A tryptophan sits on a strand of the DUF7448 domain-containing protein, close to a proline-rich loop. Around it, phenylalanines, valines and charged side chains make up the site addressed here by a 63-residue helical minibinder. All structures and binding outcomes below are computed predictions, and none was measured.

Target sequence: MYKHASISDLLGKTIKQITGLEAGSDSVDFECEDGSLFRMYHQQDCCESVSINDIEGDTSDLVGQPLVVAEDVSSEDFPAPPGYYVESYTWTFYRLATAKGFVVIRWLGESNGYYSESVDFSRIN

Starting binder: MDPFERLRRRLEARGDPELIRAFERARARLEARGGLSPEEIEWEVMILEYILEFYREARERLR

Co-folded model of the target and the binder:
Amino acid sequence: MYKHASISDLLGKTIKQITGLEAGSDSVDFECEDGSLFRMYHQQDCCESVSINDIEGDTSDLVGQPLVVAEDVSSEDFPAPPGYYVESYTWTFYRLATAKGFVVIRWLGESNGYYSESVDFSRIN
Amino acid sequence: MDPFERLRRRLEARGDPELIRAFERARARLEARGGLSPEEIEWEVMILEYILEFYREARERLR
């Protein structure tokens, strides 16, 4: 059973393996060296689209050293990318860092305004 | 002026070479992707500036 978690639960943990961290993905697993397993994902409600839009940084920098930054920020101040109309959207940025480097994971959630556009984060073991 | 060059000049004024290196890495990635319209480039540069501010803040915490 999944237990709701905060991205800050990764602070001080050393990630052993990350699975699914790529643009277009809607589910990412973080396996930590202490045996804990976390999932960053969207729990589908119906008709929304929520997935990773882009990733900045070298994701290999997140593995093998303790996380010193693990934060999320949601913003509705940034408009949707040009070229199409969407009724409702939400940007969610995850900021993760170790001593090796910094990674930003940018999620875009889009809907008709009636469904969740948020990103979920859970401990799954 | 090219939106990337406009941002580079603002970053150079700050005198932070690590921020410039992060900018150059991101620029190279975006340019290699190709196919971006001028409007899309303006959009990505705006997001990049936001991301670089996150990077600066994270580095300050490591000091």

The binder lays its third helix across the site, while its second helix reaches an acidic strand. Each candidate is made from, and compared with, the best design so far, called the current lead.

The first candidate carries R25K, in the binder's second helix, where Arg25 has no steady contact with the target. With this edit, predicted affinity holds steady. Lys25 only grazes target Asp58, so exchanging positive side chains here seems to matter little. The starting design remains the current lead.

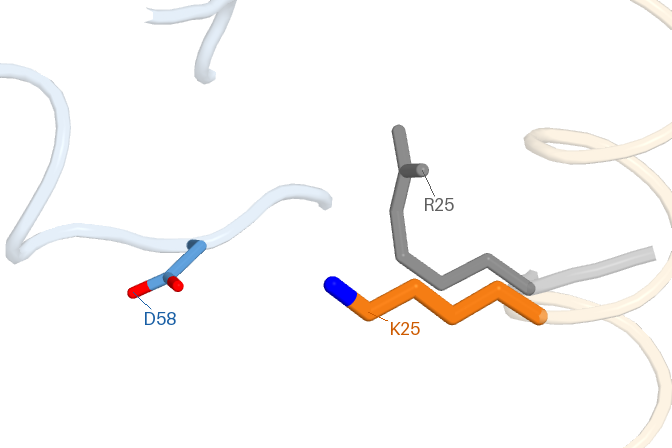
R25K beside target Asp58, with the old side chain in gray, the new one in orange and the target's residues in blue. These views use one predicted model apiece and draw its polar contacts as dashes; the text counts only contacts that most of the models share.

E40D shortens a third-helix glutamate that rests against target Pro82. Its computed effect on binding is about neutral. Asp40 keeps the charge but hardly reaches the proline, suggesting that this contact is worth little. The edit is not kept.

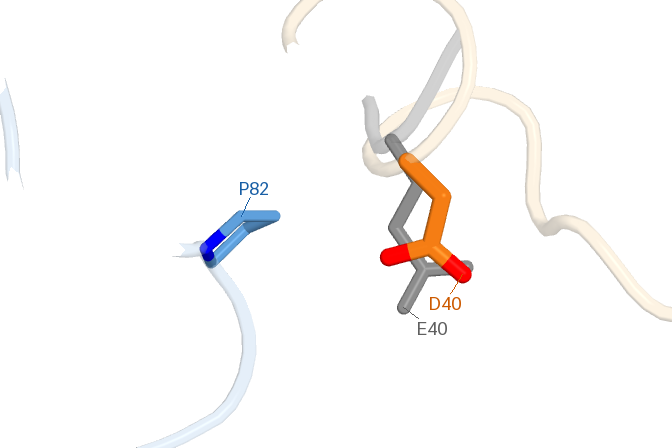
E40D beside target Pro82.

R29Y+E40D combines that shortening with a change to binder Arg29, which forms salt bridges from the second helix to target Asp54 and Glu56. Following these edits, predicted binding is greatly reduced. Tyr29 lies against Asp54 and hydrogen bonds to it, while Asp40 again skims Pro82. Since E40D alone was neutral, the likely cause is that an uncharged tyrosine cannot replace the salt bridges.

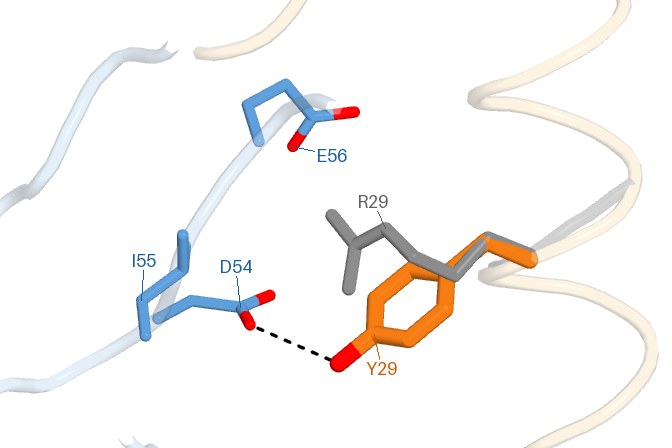
R29Y with target Asp54, Ile55 and Glu56.

R29Q replaces the same bridging arginine with glutamine. With the binder modified this way, its expected affinity falls. Gln29 makes only glancing contact with target Glu56. Both replacements can form hydrogen bonds, so this acidic strand appears to want arginine's charge and reach as well.

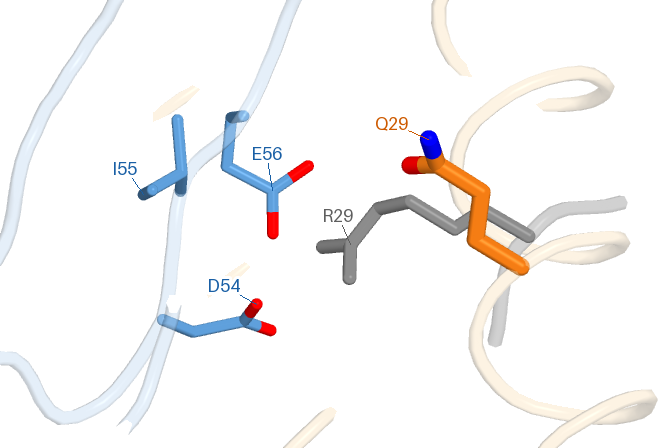
R29Q with target Asp54, Ile55 and Glu56.

A26N enlarges a second-helix alanine that just brushes target Glu56. The predicted effect is unfavorable. Asn26 sits more fully against Glu56, but added contact need not help: it may crowd the glutamate or bury polar atoms without good partners.

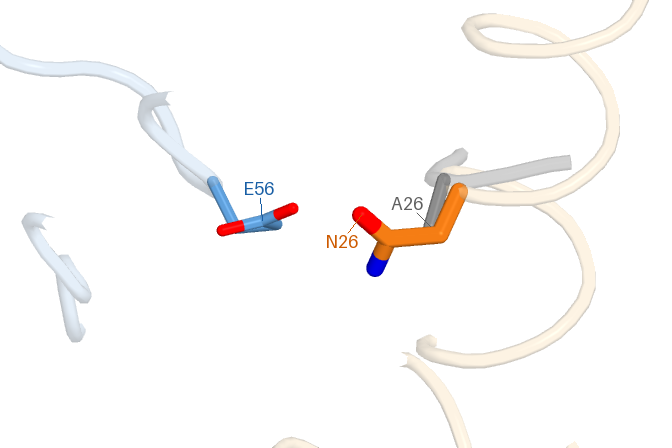
A26N beside target Glu56.

L36M+I47M changes binder Leu36, a loop residue with no steady target contact, and Ile47, which rests on target Phe78, Phe93 and Arg106 from the third helix. Following the pair, modelled binding is enhanced, and this candidate becomes the current lead. Met36 still has no steady partner. Met47 keeps the isoleucine's neighbors and adds target Trp91, while binder Met46 gains contact with Phe78. A longer, flexible side chain may fit better among these rings, though neither edit is tested alone and the gain belongs to the pair.

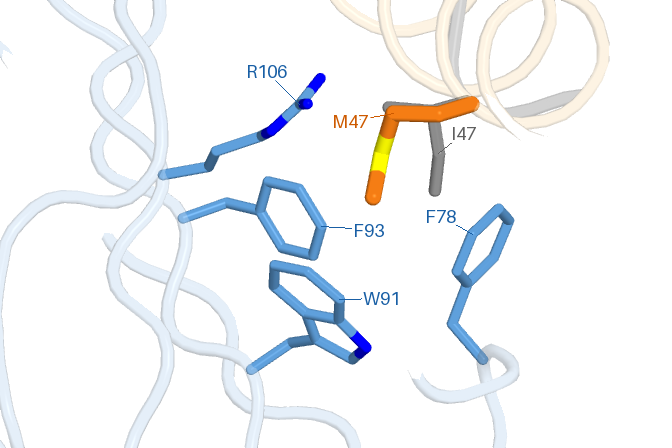
I47M among target Phe78, Trp91, Phe93 and Arg106.

I51S puts serine a turn further along the third helix, where Ile51 meets target Glu56 and Val104. With this edit, predicted affinity falls sharply. Ser51 scarcely reaches either residue. Binder Trp43 and Met46 also lose target Phe78, and Trp43 loses a hydrogen bond to the backbone of target Pro79. A small polar side chain probably leaves a gap that unsettles the helix's fit.

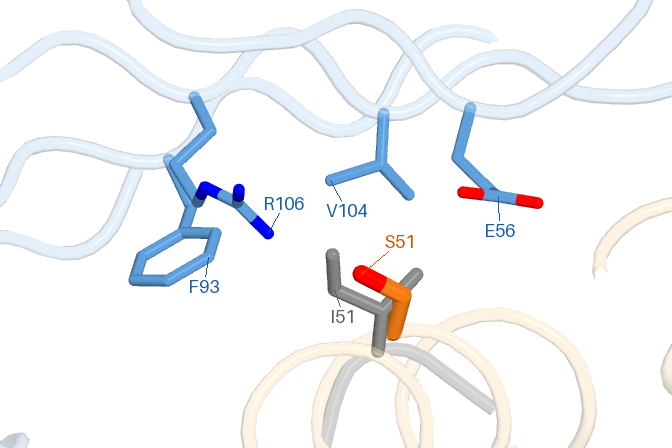
I51S with target Glu56, Phe93, Val104 and Arg106.

Y50I replaces the neighboring binder tyrosine, which lies against target Phe78 and Phe93. The computed effect on binding is unfavorable. Ile50 keeps only Phe78, and binder Glu39 and Trp43 lose contacts with the target's loop. A short, branched side chain seems a poor substitute for a broad ring here.

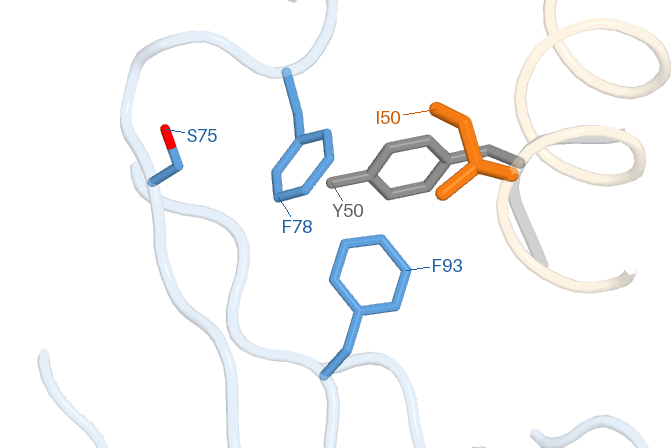
Y50I with target Ser75, Phe78 and Phe93.

Y50I+I51S changes both the ring on target Phe78 and Phe93 and the isoleucine on target Glu56 and Val104. Following these edits, predicted binding is greatly reduced. The binder cannot be placed with confidence, so there are no reliable new contacts to interpret, but the result agrees with each edit alone.

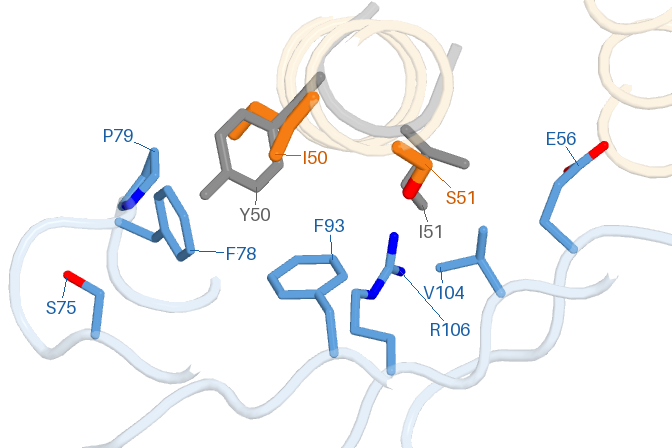
Y50I+I51S with target residues including Glu56, Phe78, Phe93 and Val104.

Y55A trims a third-helix tyrosine that leans on target Phe102. With this change, expected affinity falls. Ala55 still touches Phe102, but binder Ala58 no longer does. A methyl group presumably covers much less of this nonpolar surface than a ring.

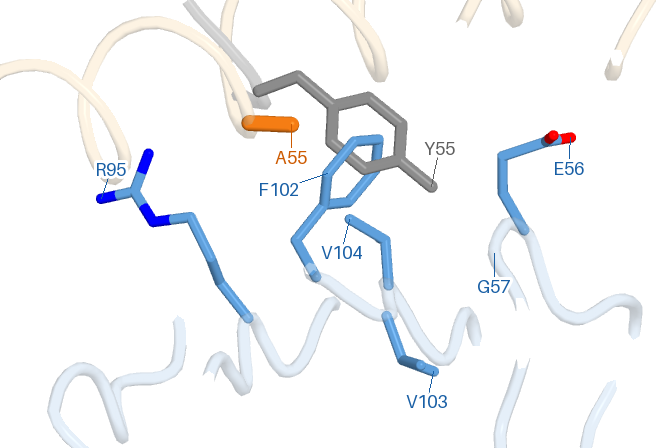
Y55A with target residues including Glu56, Phe102 and Val104.

E18W places tryptophan in the second helix, where Glu18 has no steady target partner. Its predicted effect on binding is favorable. Trp18 settles against target Phe102, probably burying more of that ring and giving the second helix another foothold. The current lead now carries E18W+L36M+I47M.

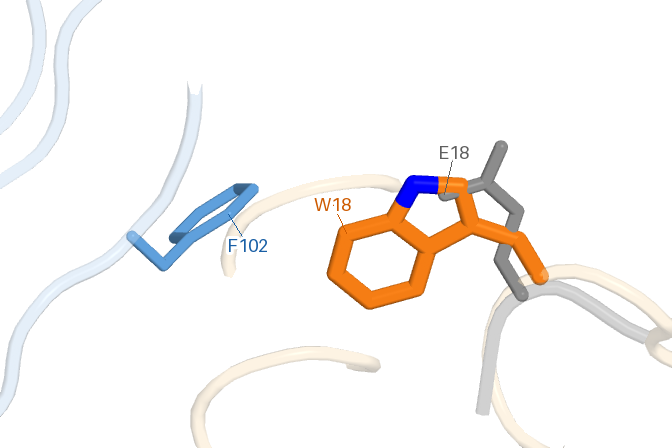
E18W beside target Phe102.

I51S is next applied to this lead, whose Ile51 still contacts target Glu56 and Val104. Following the edit, computed binding is much reduced. Ser51 merely grazes Val104, and binder Trp43 and Met46 again lose target Phe78. The added tryptophan apparently cannot make up for missing bulk in the middle of the interface.

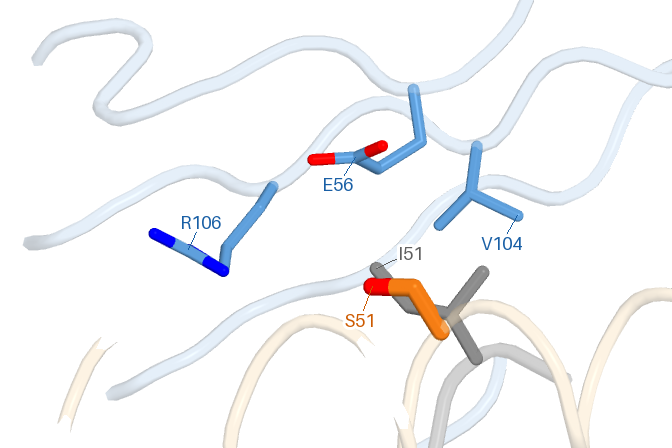
I51S with target Glu56, Val104 and Arg106.

Y50I+Y55A replaces binder Tyr50, on target Phe78 and Phe93, and binder Tyr55, which in this lead touches target Val104 as well as Phe102. With both edits, predicted affinity drops steeply. Ile50 retains only Phe78 and Ala55 only Phe102, while binder Trp43 rearranges its loop contacts and loses its hydrogen bond to target Pro79. Thinner packing at both positions is the likely reason.

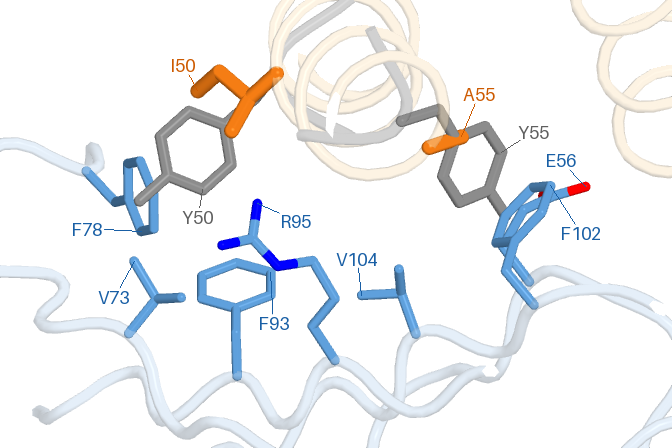
Y50I+Y55A with target residues including Phe78, Phe93, Phe102 and Val104.

Y50I alone removes just the ring that spans target Phe78 and Phe93. The modelled effect is strongly unfavorable. Ile50 holds Phe78 but misses Phe93, and binder Trp43, Met46 and Met47 all lose Phe78. Elsewhere, binder Tyr55 gains a hydrogen bond to the backbone of target Glu56, and binder Ala58 meets target Val69. These gains seem too small to offset the disturbed aromatic cluster.

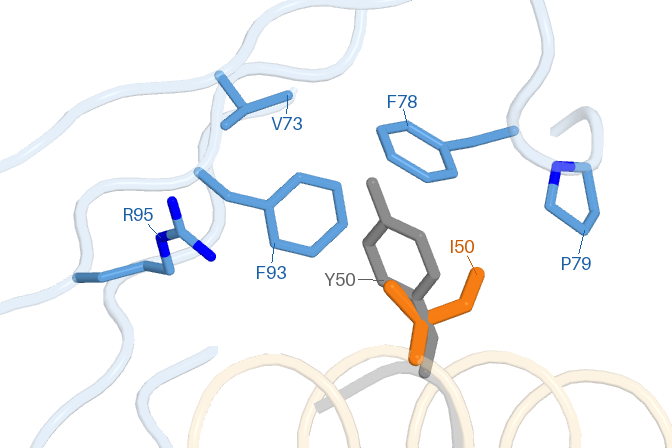
Y50I with target residues including Phe78, Phe93 and Arg95.

Y55A alone removes the ring lying on target Phe102 and Val104. Following this edit, predicted binding is greatly reduced. Ala55 keeps only Phe102, which binder Ala58 and Arg59 both cease to touch. The tyrosine may therefore help seat the end of the helix, even with Trp18 present.

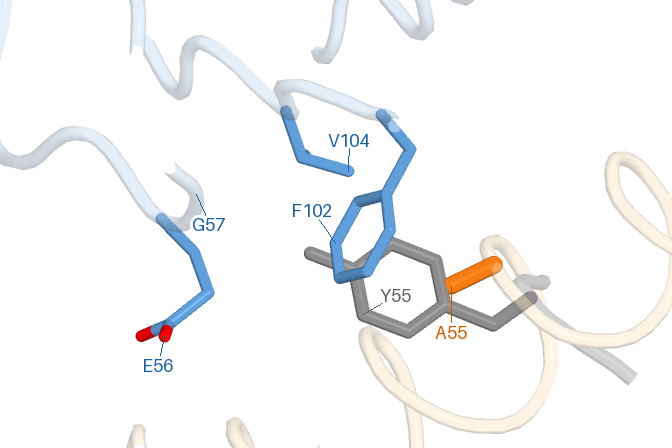
Y55A with target Glu56, Gly57, Phe102 and Val104.

Y50I+I51S returns on the current lead, changing the binder residues that cover target Phe78, Phe93, Glu56 and Val104. With the pair in place, expected affinity falls a long way. This time Ile50 reaches both phenylalanines and Ser51 rests on Val104, although the Glu56 contact goes and binder Trp43 and Met46 lose Phe78. Touching much the same residues with smaller side chains is probably no match for filling the space between them.

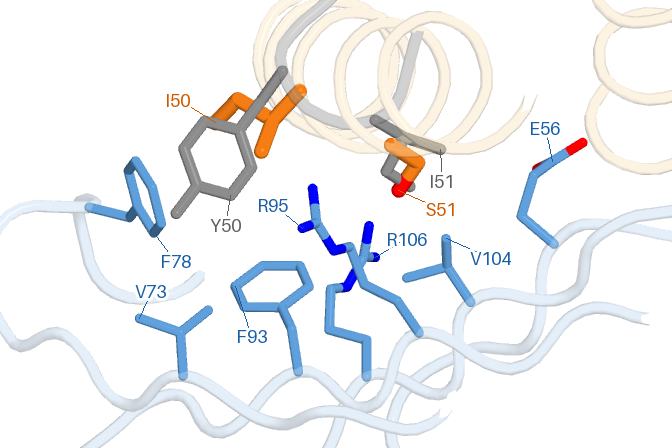
Y50I+I51S with target residues including Glu56, Phe78, Phe93 and Val104.

F54D+A58G alters the later part of the third helix, where Phe54 lies against target Arg95 and Ala58 against target Phe102. The computed effect is strongly unfavorable. Asp54 forms a salt bridge with Arg95, but Gly58 has no steady contact. Binder Ile51 loses target Glu56, while binder Arg25 gains target Asp58. Putting a charge near nonpolar surface can be costly, and glycine tends to destabilize helices, so either edit or both could be responsible.

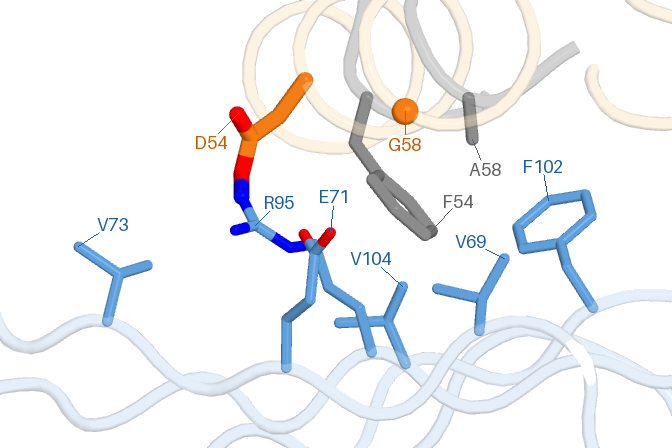
F54D+A58G with target residues including Val69, Arg95, Phe102 and Val104.

W43L exchanges a tryptophan early in the third helix for leucine. Trp43 touches target Phe78, Ala80, Pro81, Pro82, Trp91 and Arg106, and hydrogen bonds to the backbone of Pro79 and Ala80. Following the edit, predicted binding is enhanced, and it is kept. Leu43 contacts just Pro79 and Trp91. Binder Tyr50 gains a hydrogen bond to target Arg95, while binder Arg33 comes near the like-charged target Arg106. The contacts do not readily explain the gain, though a smaller side chain may let the helix settle more comfortably.

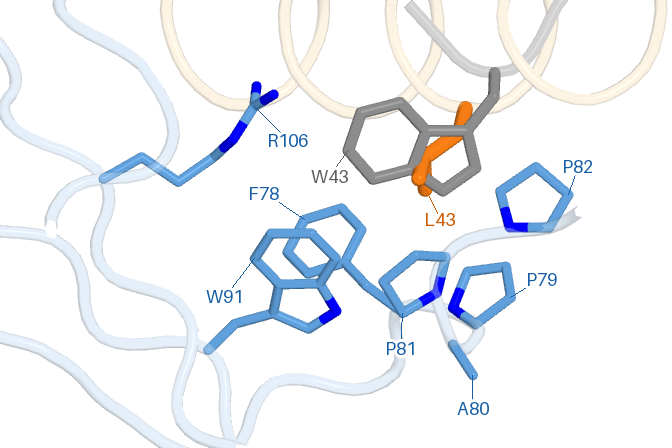
W43L with target residues including Phe78, Pro79, Pro82 and Trp91.

That candidate is the best overall. It carries E18W+L36M+W43L+I47M, has a confidently modelled interface, and is predicted to bind far better than the starting design.

Final binder: MDPFERLRRRLEARGDPWLIRAFERARARLEARGGMSPEEIELEVMMLEYILEFYREARERLR

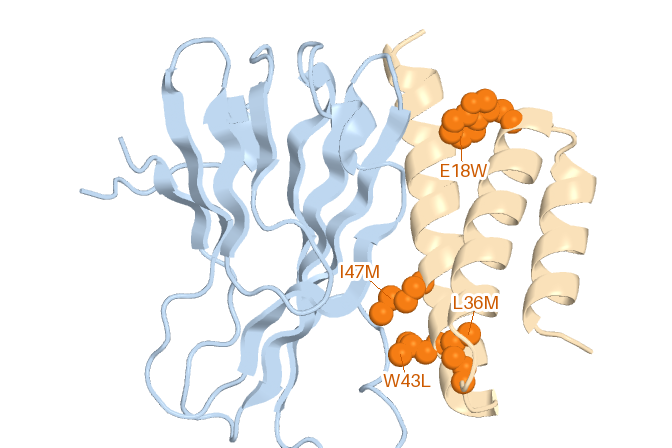
The final complex, with the target in pale blue, the binder in pale orange and the side chains that differ from the start as orange spheres.

For this target, the predictions favor a helix with a well-filled hydrophobic face. That means an aromatic Tyr50 on target Phe78 and Phe93, a bulky nonpolar Ile51 on target Val104, and aromatic Tyr55 on target Phe102, joined there by Trp18 from the second helix. Binder Met47 against target Trp91, Phe54 over target Val69, Arg95, Phe102 and Val104, and Ala58 beside Phe102 also belong to the favored design, although each was tested only in a paired edit. At binder position 43, next to the target's loop, leucine is preferred to the larger tryptophan.

Beside this face, the predictions favor a positively charged Arg29 to bridge target Asp54 and Glu56, and a small alanine over asparagine at binder position 26. They argue against neutral replacements for Arg29, trading the rings at binder positions 50 and 55 for smaller side chains, serine at 51, and the combination of aspartate at 54 with glycine at 58.